# A helical minibinder for an Elemovirus HAD family hydrolase

Target, a HAD family hydrolase from Elemovirus: MVENNNITVSFDFDATLSLPSVQEYAKELIEGGYNVIVTTTRHSKYLNQDLIKVTDKLGIKKVIYTNGDKKQHYMEGVDIHLDNDETELREISRSTYTEVINVTDNQWKATAQNLLQ

Starting binder, 90 residues: SLAPLTRLGRKQVLRALVDAGSPDPEARAVGRRVLKRLVRRGKRRVQQAKQAKQPPKLQRQQQQRAQQQLQALQAAFREFERRKAAQEAA

Co-folded model of the target and the binder:
């Protein structure tokens, strides 16, 4: 049995964790002991009530707001990042050790599961 | 050998070993930090396998697997330090 508490999986919110199917997988990861966080280009100065409702429901305690900056600069300590933005994902994969997954790929969950084996 | 590691773990270790020889000290620092994290994860895995409440045969199998992974990570860290030292002496 592989313990997962040191693996950080980051999700974008808009068009990613906002989707019920992605929320379901994030819940599976949390129950599996993974450290699940959100990384978003949203601005921290806004209320972000829709995001907070989801993160509270799932028990996600850490949200990284880049305030419009590129996510590639916020991947320290992130092992896997899930997003729908292929440009951001390409930039992350080129500059960090972080593994990237595009949730618009119909095999995205299988890809994540294979990476976490 | 890195065979005991997961795919993600192997990729992270291999990348760190490359960065150990990088002329960029920040790249060496990132790689070292990644390997130290992997070794810590491996140590926790060994400790958790010792504490697992499972039948003795399964517990021994998990302990052996966890120790093999940790040994691979520790060997990778020693190799990282060797490459980093060689790069800094150059």
């Amino acid at each position: 049995m592989v313990e997962n508490n040191n693996i950080t999986v980051s999700f974008d919110f808009d068009a990613t964790l906002s989707l019920p199917s992605v929320q379901e997988y994030a819940k599976e990861l949390i129950e599996g002991g993974y450290n699940v966080i959100v990384t978003t280009t949203r601005h921290s100065k806004y209320l972000n009530q829709d995001l907070i409702k989801v993160t509270d429901k799932l028990g996600i305690k850490k949200v990284i707001y880049t305030n419009g900056d590129k996510k590639q600069h916020y991947m320290e300590g992130v092992d896997i990042h899930l997003d729908n933005d292929e440009t951001e994902l390409r930039e992350i994969s080129r500059s960090t050790y972080t593994e990237v997954i595009n949730v618009t790929d119909n095999q995205w969950k299988a890809t994540a599961q294979n990476l976490l084996q | 050998s890195l065979a005991p590691l997961t795919r993600l773990g192997r990729k992270q270790v291999l990348r760190a070993l490359v960065d150990a020889g990088s002329p960029d000290p920040e790249a060496r620092a990132v790689g070292r930090r990644v390997l130290k994290r992997l070794v810590r994860r491996g140590k926790r895995r060994v400790q958790q396998a010792k504490q697992a409440k499972q039948p003795p045969k399964l517990q021994r199998q998990q302990q052996q697997r966890a120790q093999q992974q940790l040994q691979a990570l520790q060997a990778a860290f020693r190799e990282f330090e060797r490459r980093k030292a060689a790069q800094e002496a150059a």

The site combines an exposed aromatic ring, target Tyr97, with the acidic side chains of target Asp79 and Glu99. It extends to Glu3 and Asn6 near the target's N terminus, and to Leu115 and Gln117 at its C terminus. The starting binder meets this surface mainly through helices 1 and 2.

All structures and effects on binding described here are computed, not measured. Each mutant is built on and compared with the template, meaning the best design so far.

## Helices 1 and 2 across target Asp79, Tyr97 and Glu99

R7A+Q12E underperforms the starting design in silico. In the template, binder Arg7 rests against target Leu115 and binder Gln12 hydrogen-bonds to target Asp79. The mutant cannot be placed reliably, so its contacts are unknown. Alanine removes most of the packing surface at position 7, and glutamate would put a negative charge beside the target's aspartate. Either could be responsible.

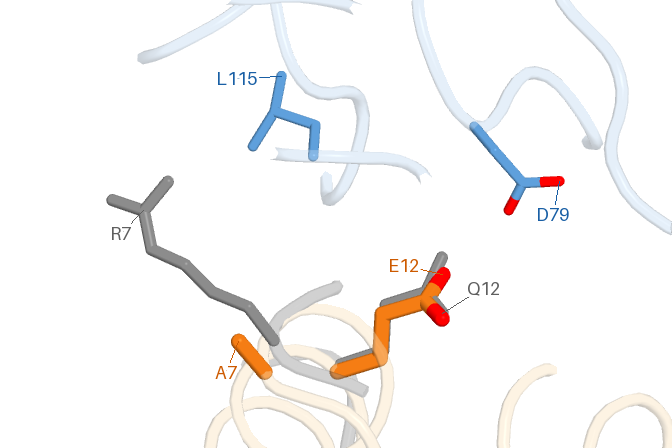
R7A+Q12E near target Asp79 and Leu115, with old side chains in gray, new ones in orange and target residues in blue. In every panel, a dashed line is a polar contact in that particular model; the text counts only contacts that most of the models share.

R44M+R45E is predicted to bind about as well as the template, which is kept. Binder Arg44 and Arg45 only graze target Asn6 and Glu3, respectively. In the mutant, Met44 has no stable partner and Glu45 brushes target Asn6. Contacts this light apparently leave little to lose, even when a charge is reversed.

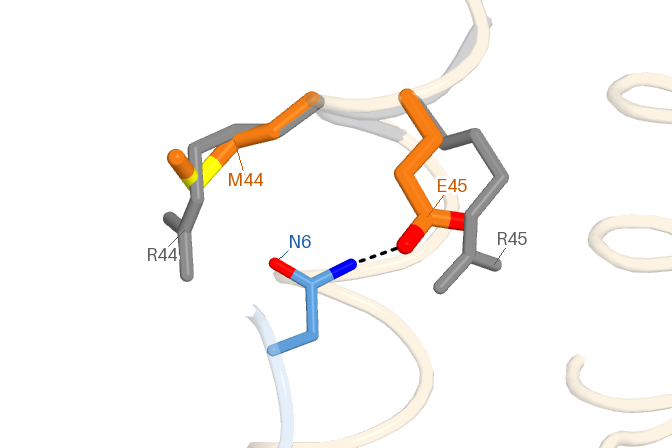
R44M+R45E beside target Asn6.

For L8P+A16D, predicted binding is worse. Binder Leu8 lies against target Glu99 and binder Ala16 against target Tyr97, whereas the mutant has no dependable binding mode. Proline lacks a backbone NH and may distort helix 1, while aspartate would press a charge against an aromatic ring.

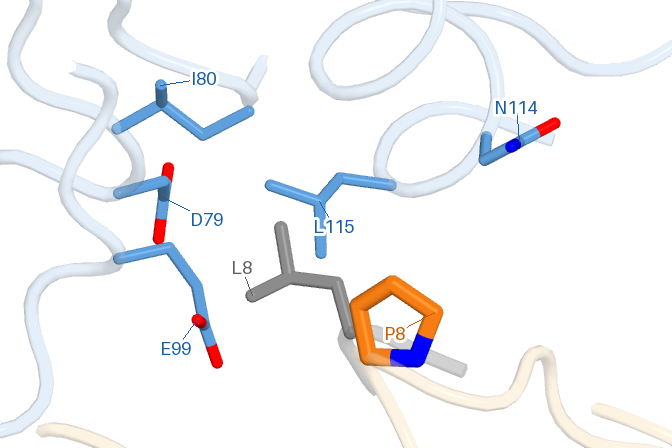
L8P among target Asp79, Ile80, Glu99 and Leu115.

A16V+R41T also underperforms in silico, and its position on the target is uncertain. The template's Arg41 forms a salt bridge with target Asp79 and a hydrogen bond to the backbone of target Asn6. Threonine is uncharged and probably too short to span these partners. Both new residues are also β-branched, which tends to disfavor a helix.

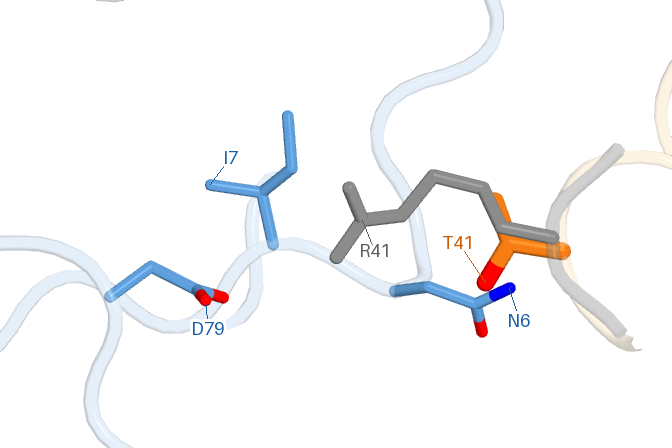
R41T with target Asn6, Ile7 and Asp79.

R44P+Q48M comes out level with the template in silico and is not carried forward. Binder Arg44 had skimmed target Asn6 and binder Gln48 had leaned on target Glu3, but neither replacement holds a contact. Elsewhere, binder Arg41 loses its salt bridge to target Asp79, while binder Arg15 gains a hydrogen bond to the backbone of target Thr96. The losses and the gain may roughly cancel.

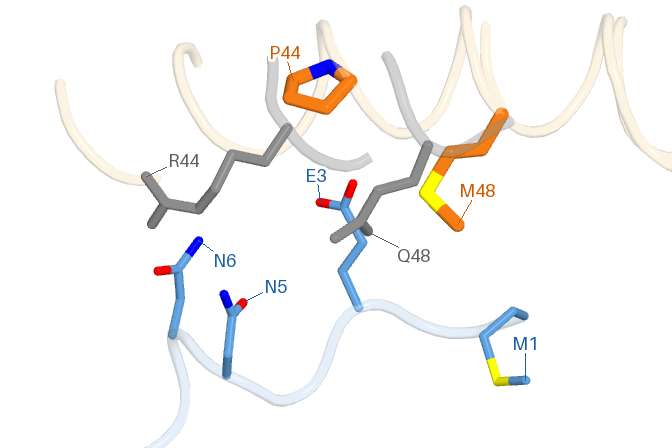
R44P+Q48M near target Met1, Glu3, Asn5 and Asn6.

L8R+Q48N is predicted to bind worse. The template sets Leu8 against target Glu99 and Gln48 against target Glu3, and the mutant yields no trustworthy complex. Arginine might seem a natural partner for a glutamate, but target Ile80 and Leu115 are also nearby, so a hydrocarbon side chain may suit this spot better. The shorter amide at position 48 could contribute too.

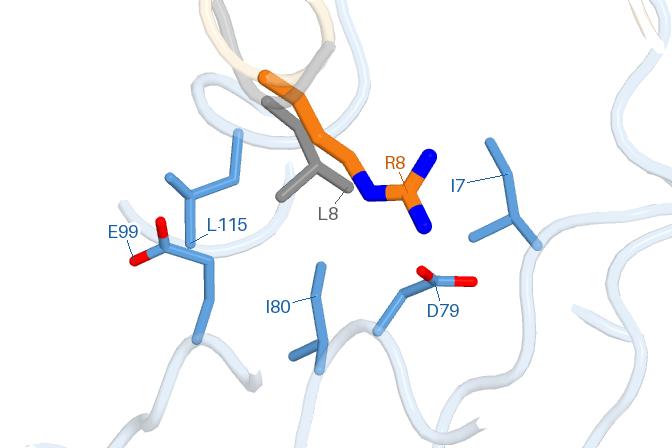
L8R among target Asp79, Ile80, Glu99 and Leu115.

The template outperforms L8K+A16Y in silico. These mutations alter the binder's contacts with target Glu99 and Tyr97, and no well-defined arrangement results. Lysine brings charge into partly nonpolar surroundings, and tyrosine needs far more room than alanine's methyl group, so both are plausible causes.

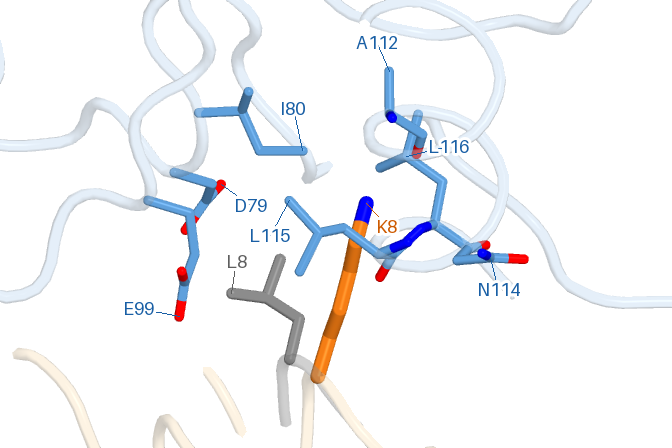
L8K with target Ile80, Glu99, Asn114 and Leu115.

With D19S+R41V, the prediction is again for worse binding. Binder Asp19 hydrogen-bonds to target Tyr97 in the template, and binder Arg41 links target Asn6 and Asp79. The mutant's placement is unresolved. Serine may fall short of the tyrosine, and valine can supply neither of arginine's polar interactions.

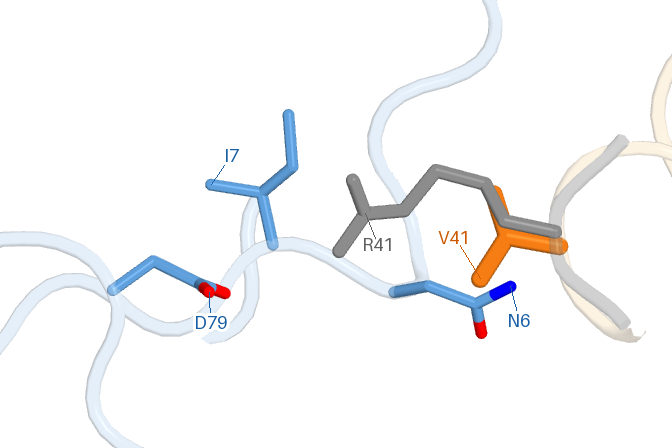
R41V beside target Asn6, Ile7 and Asp79.

R15G+R37E underperforms in silico and does not dock convincingly. Glycine removes the binder's Arg15 side chain, which lies along target Tyr97, and may loosen helix 1. Glutamate at position 37 would turn a salt bridge with target Asp79 into a meeting of like charges.

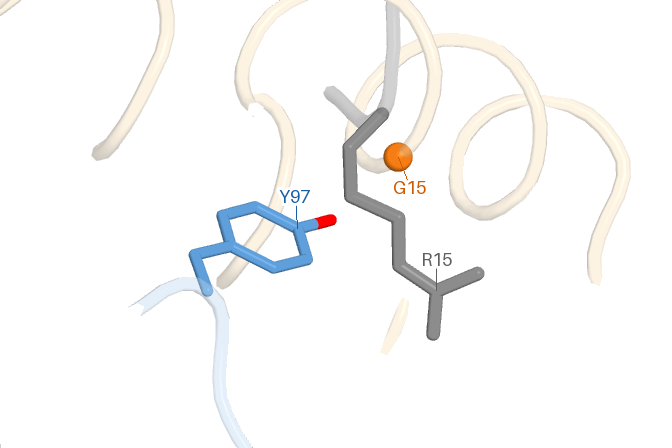
R15G next to target Tyr97.

Q12Y+V30F is predicted to bind worse than the template. Binder Gln12 donates a hydrogen bond to target Asp79 and binder Val30 sits against target Tyr97. With aromatic rings at both positions, the model settles on no clear complex. Crowding is a reasonable guess, since the smaller residues already reach their partners.

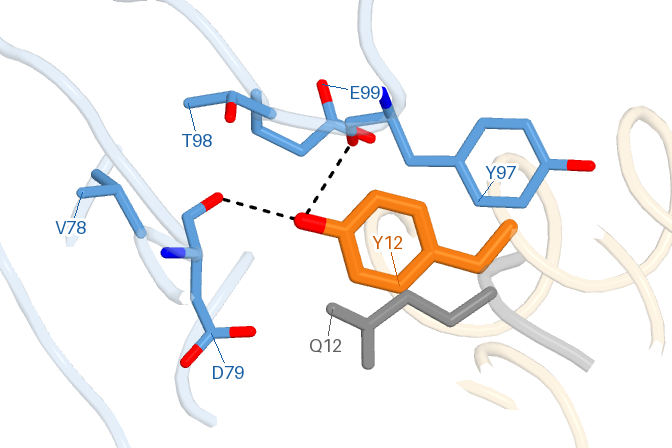
Q12Y among target Asp79, Tyr97, Thr98 and Glu99.

In silico, L8V+A16F underperforms too, with a pose too uncertain to read contacts from. Valine keeps position 8 nonpolar but has less reach toward target Glu99 than leucine. Phenylalanine may not fit where binder Ala16 meets target Tyr97, in line with the other enlargements of that alanine, though none is tested alone.

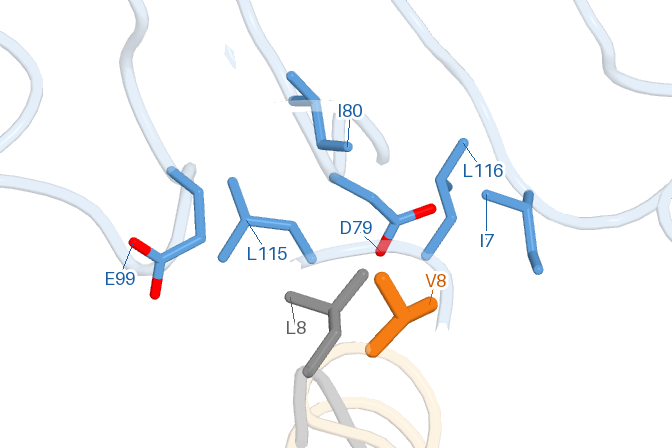
L8V near target Asp79, Ile80, Glu99 and Leu115.

## The target's C terminus and the Tyr97 loop

R7Y+A52Q outperforms the template in silico by a wide margin. Where binder Arg7 touched target Leu115, Tyr7 lies against both Asn114 and Leu115 of the target and makes a backbone-to-backbone hydrogen bond with target Gln117. Binder Gln52, in a loop, just reaches target Met1 and Val2, whereas the alanine had no lasting contact.

Other parts of helix 1 engage as well. Binder Leu8 gains packing against target Ile80 and a main-chain hydrogen bond with target Leu115, and binder Arg15 bonds to the backbone of target Thr96. The flat ring may help seat the helix against the target's C-terminal end, although its effect cannot be separated from that of A52Q. This mutant becomes the template.

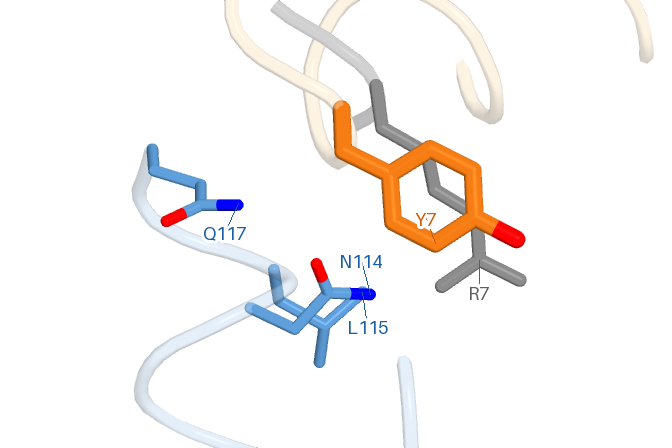
R7Y with target Asn114, Leu115 and Gln117.

A16L+R65K is predicted to bind worse than this new template. Binder Lys65, in helix 3, keeps the salt bridge that arginine made with target Glu3. Binder Leu16 still touches target Tyr97 but lacks the backbone hydrogen bond that Ala16 made to it. Binder Asp19 gains packing against that ring while binder Val30 loses it. The binder also gives up the Arg37 salt bridge to target Asp79 and the Arg44 contact with target Asn6. The larger leucine may be nudging helix 2 away from the target.

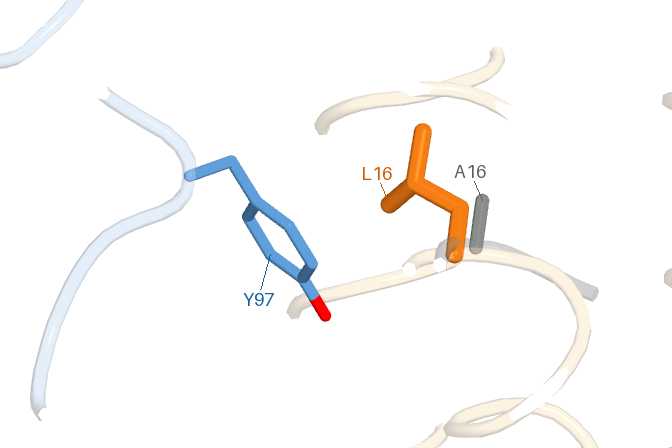
A16L next to target Tyr97.

R15Y+Q48Y underperforms severely in silico. In the template, Arg15 lies along target Tyr97 and hydrogen-bonds to the backbone of target Ser93 and Thr96, while Gln48 contacts target Val2. The mutant has no reliable pose. Tyrosine offers packing surface but cannot reproduce the spread of hydrogen-bond donors on arginine, which may explain much of the drop.

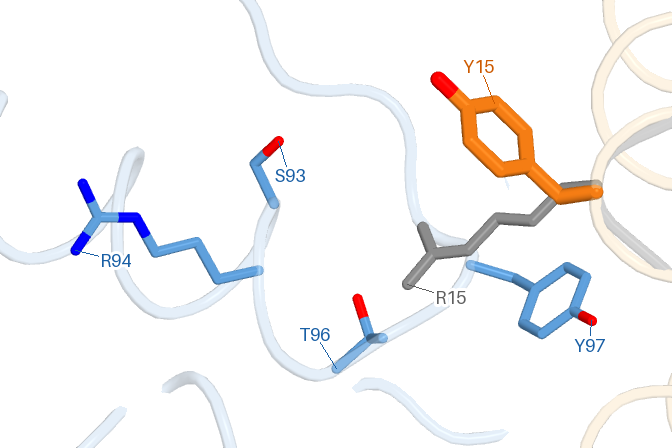
R15Y among target Ser93, Arg94, Thr96 and Tyr97.

G31A+R78E is predicted to bind better, and both mutations join the template. Binder Ala31 only grazes target Tyr97, as the glycine did, and binder position 78 has no stable target contact before or after. Binder Arg37 gains a salt bridge with target Glu76. Meanwhile, binder Thr6 leaves target Gln117, binder Tyr7 leaves target Asn114, and binder Leu8 loses its main-chain bond to target Leu115.

These contacts do not readily explain the improvement. Alanine may steady helix 2, since it favors a helix much more than glycine does, or glutamate may ease repulsion within this very basic binder.

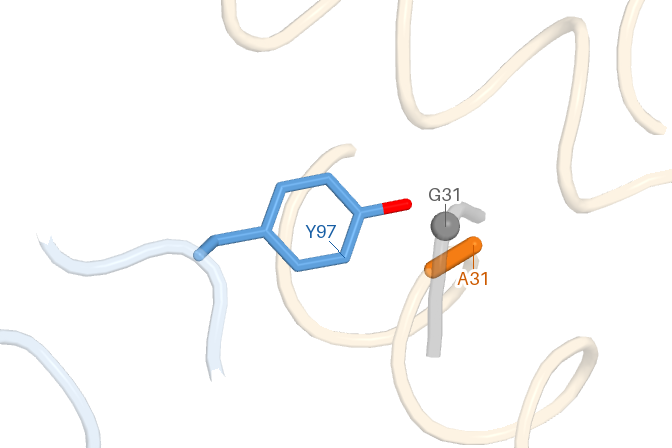
G31A beside target Tyr97.

## Along helix 1 and out to target Glu3 and Asn6

K11R+R65K underperforms the updated template in silico. Binder Arg11 keeps lysine's packing and salt bridge with target Glu99, but binder Lys65 no longer holds target Glu3. The contacts just lost by binder Thr6, Tyr7 and Leu8 return, while binder Ala16 loses its backbone bond to target Tyr97 and binder Arg37 its bridge to target Glu76. Both mutations conserve charge, so side-chain shape and reach probably matter. R65K is common to this mutant and A16L+R65K, which casts suspicion on it without isolating it.

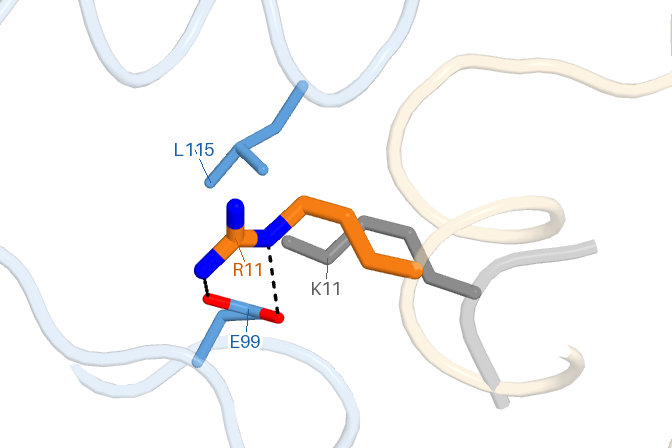
K11R with target Glu99 and Leu115.

Predicted binding is far worse for Q12H+A31G, which cannot be positioned with confidence. The template's Gln12 hydrogen-bonds to target Asp79, and its Ala31 lightly touches target Tyr97. Restoring glycine may undo some of the previous gain, but earlier templates dock with glycine there. Histidine is thus the likelier main cause, perhaps because its rigid ring cannot place a donor where glutamine does.

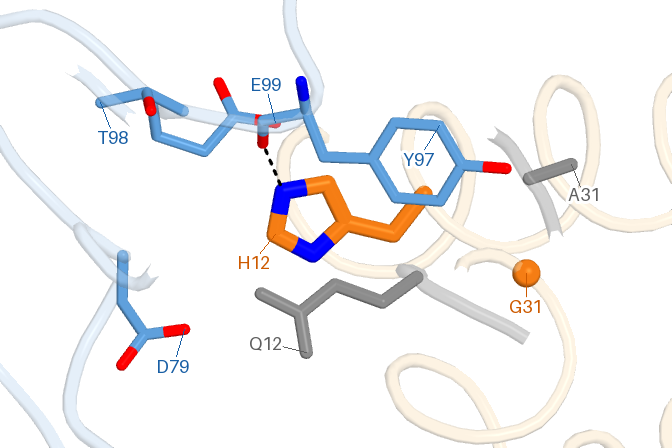
Q12H+A31G near target Asp79, Tyr97, Thr98 and Glu99.

Y7E+Q69Y greatly underperforms in silico and gives no credible complex. Binder Tyr7 had covered target Leu115, and binder Gln69 had hydrogen-bonded to target Glu3. A carboxylate is a poor partner for leucine, which fits a preference for nonpolar surface at position 7. The bulky ring at position 69 may separately disturb the approach of helix 3.

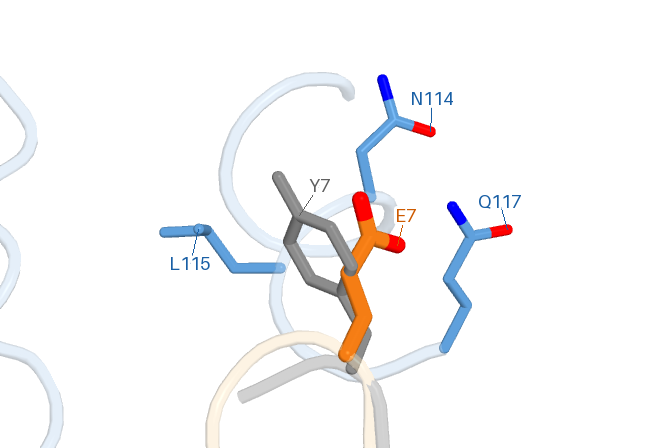
Y7E beside target Asn114, Leu115 and Gln117.

R15Q+R44Y is predicted to bind much worse, and its binding mode is undefined. In the template, Arg15 flanks target Tyr97 and bonds to the backbone of target Thr96, while Arg44 hydrogen-bonds to target Asn6. Glutamine is shorter than arginine and neutral, so it may be unable to fill both roles at position 15. Position 44 tolerated change in the starting design, but it made no hydrogen bond there and could matter more now.

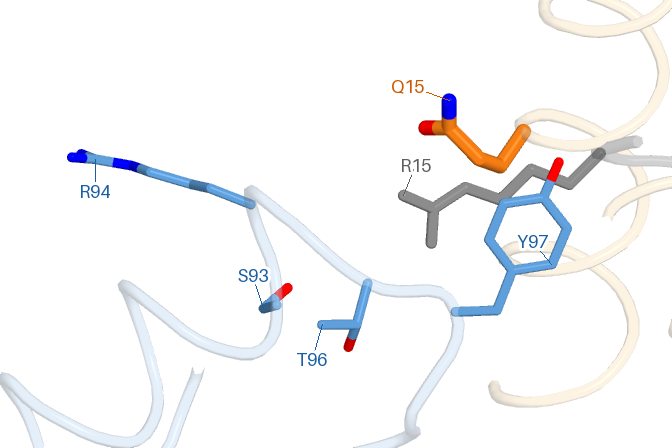
R15Q among target Ser93, Arg94, Thr96 and Tyr97.

## The interface as a whole

The best design carries R7Y+G31A+A52Q+R78E. It is predicted to bind far better than the starting binder, and its interface is modelled with confidence.

Final binder: SLAPLTYLGRKQVLRALVDAGSPDPEARAVARRVLKRLVRRGKRRVQQAKQQKQPPKLQRQQQQRAQQQLQALQAAFEEFERRKAAQEAA

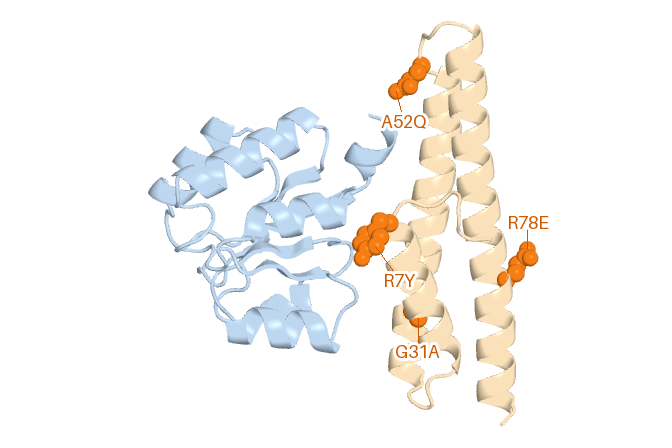
The final complex, with the target in pale blue, the binder in pale orange and the side chains changed by R7Y+G31A+A52Q+R78E as orange spheres.

The predictions favor a binder that surrounds target Tyr97 without crowding it. On the binder, this means a small Ala16, compact nonpolar Val30 and Val34, a hydrogen-bonding Asp19, and an Arg15 that both flanks the ring and reaches the target backbone. At the start of helix 1, they favor an aromatic Tyr7 over target Leu115, with leucine at position 8.

The target's acidic residues are best met, in these models, by long basic or amide side chains. Binder Lys11 pairs with target Glu99, binder Gln12 and Arg41 with target Asp79, binder Arg33 and Arg37 with target Glu76, and binder Arg65 and Gln69 with target Glu3. Binder Ala31 and Glu78 are favored together despite making little or no contact.

Because the mutations come in pairs, each single-position preference remains an inference. With that limit, the predictions argue against enlarging binder Ala16, replacing binder Gln12, Arg15 or Arg41, putting a positive charge or proline at position 8, and placing acidic side chains opposite target Asp79 or Leu115.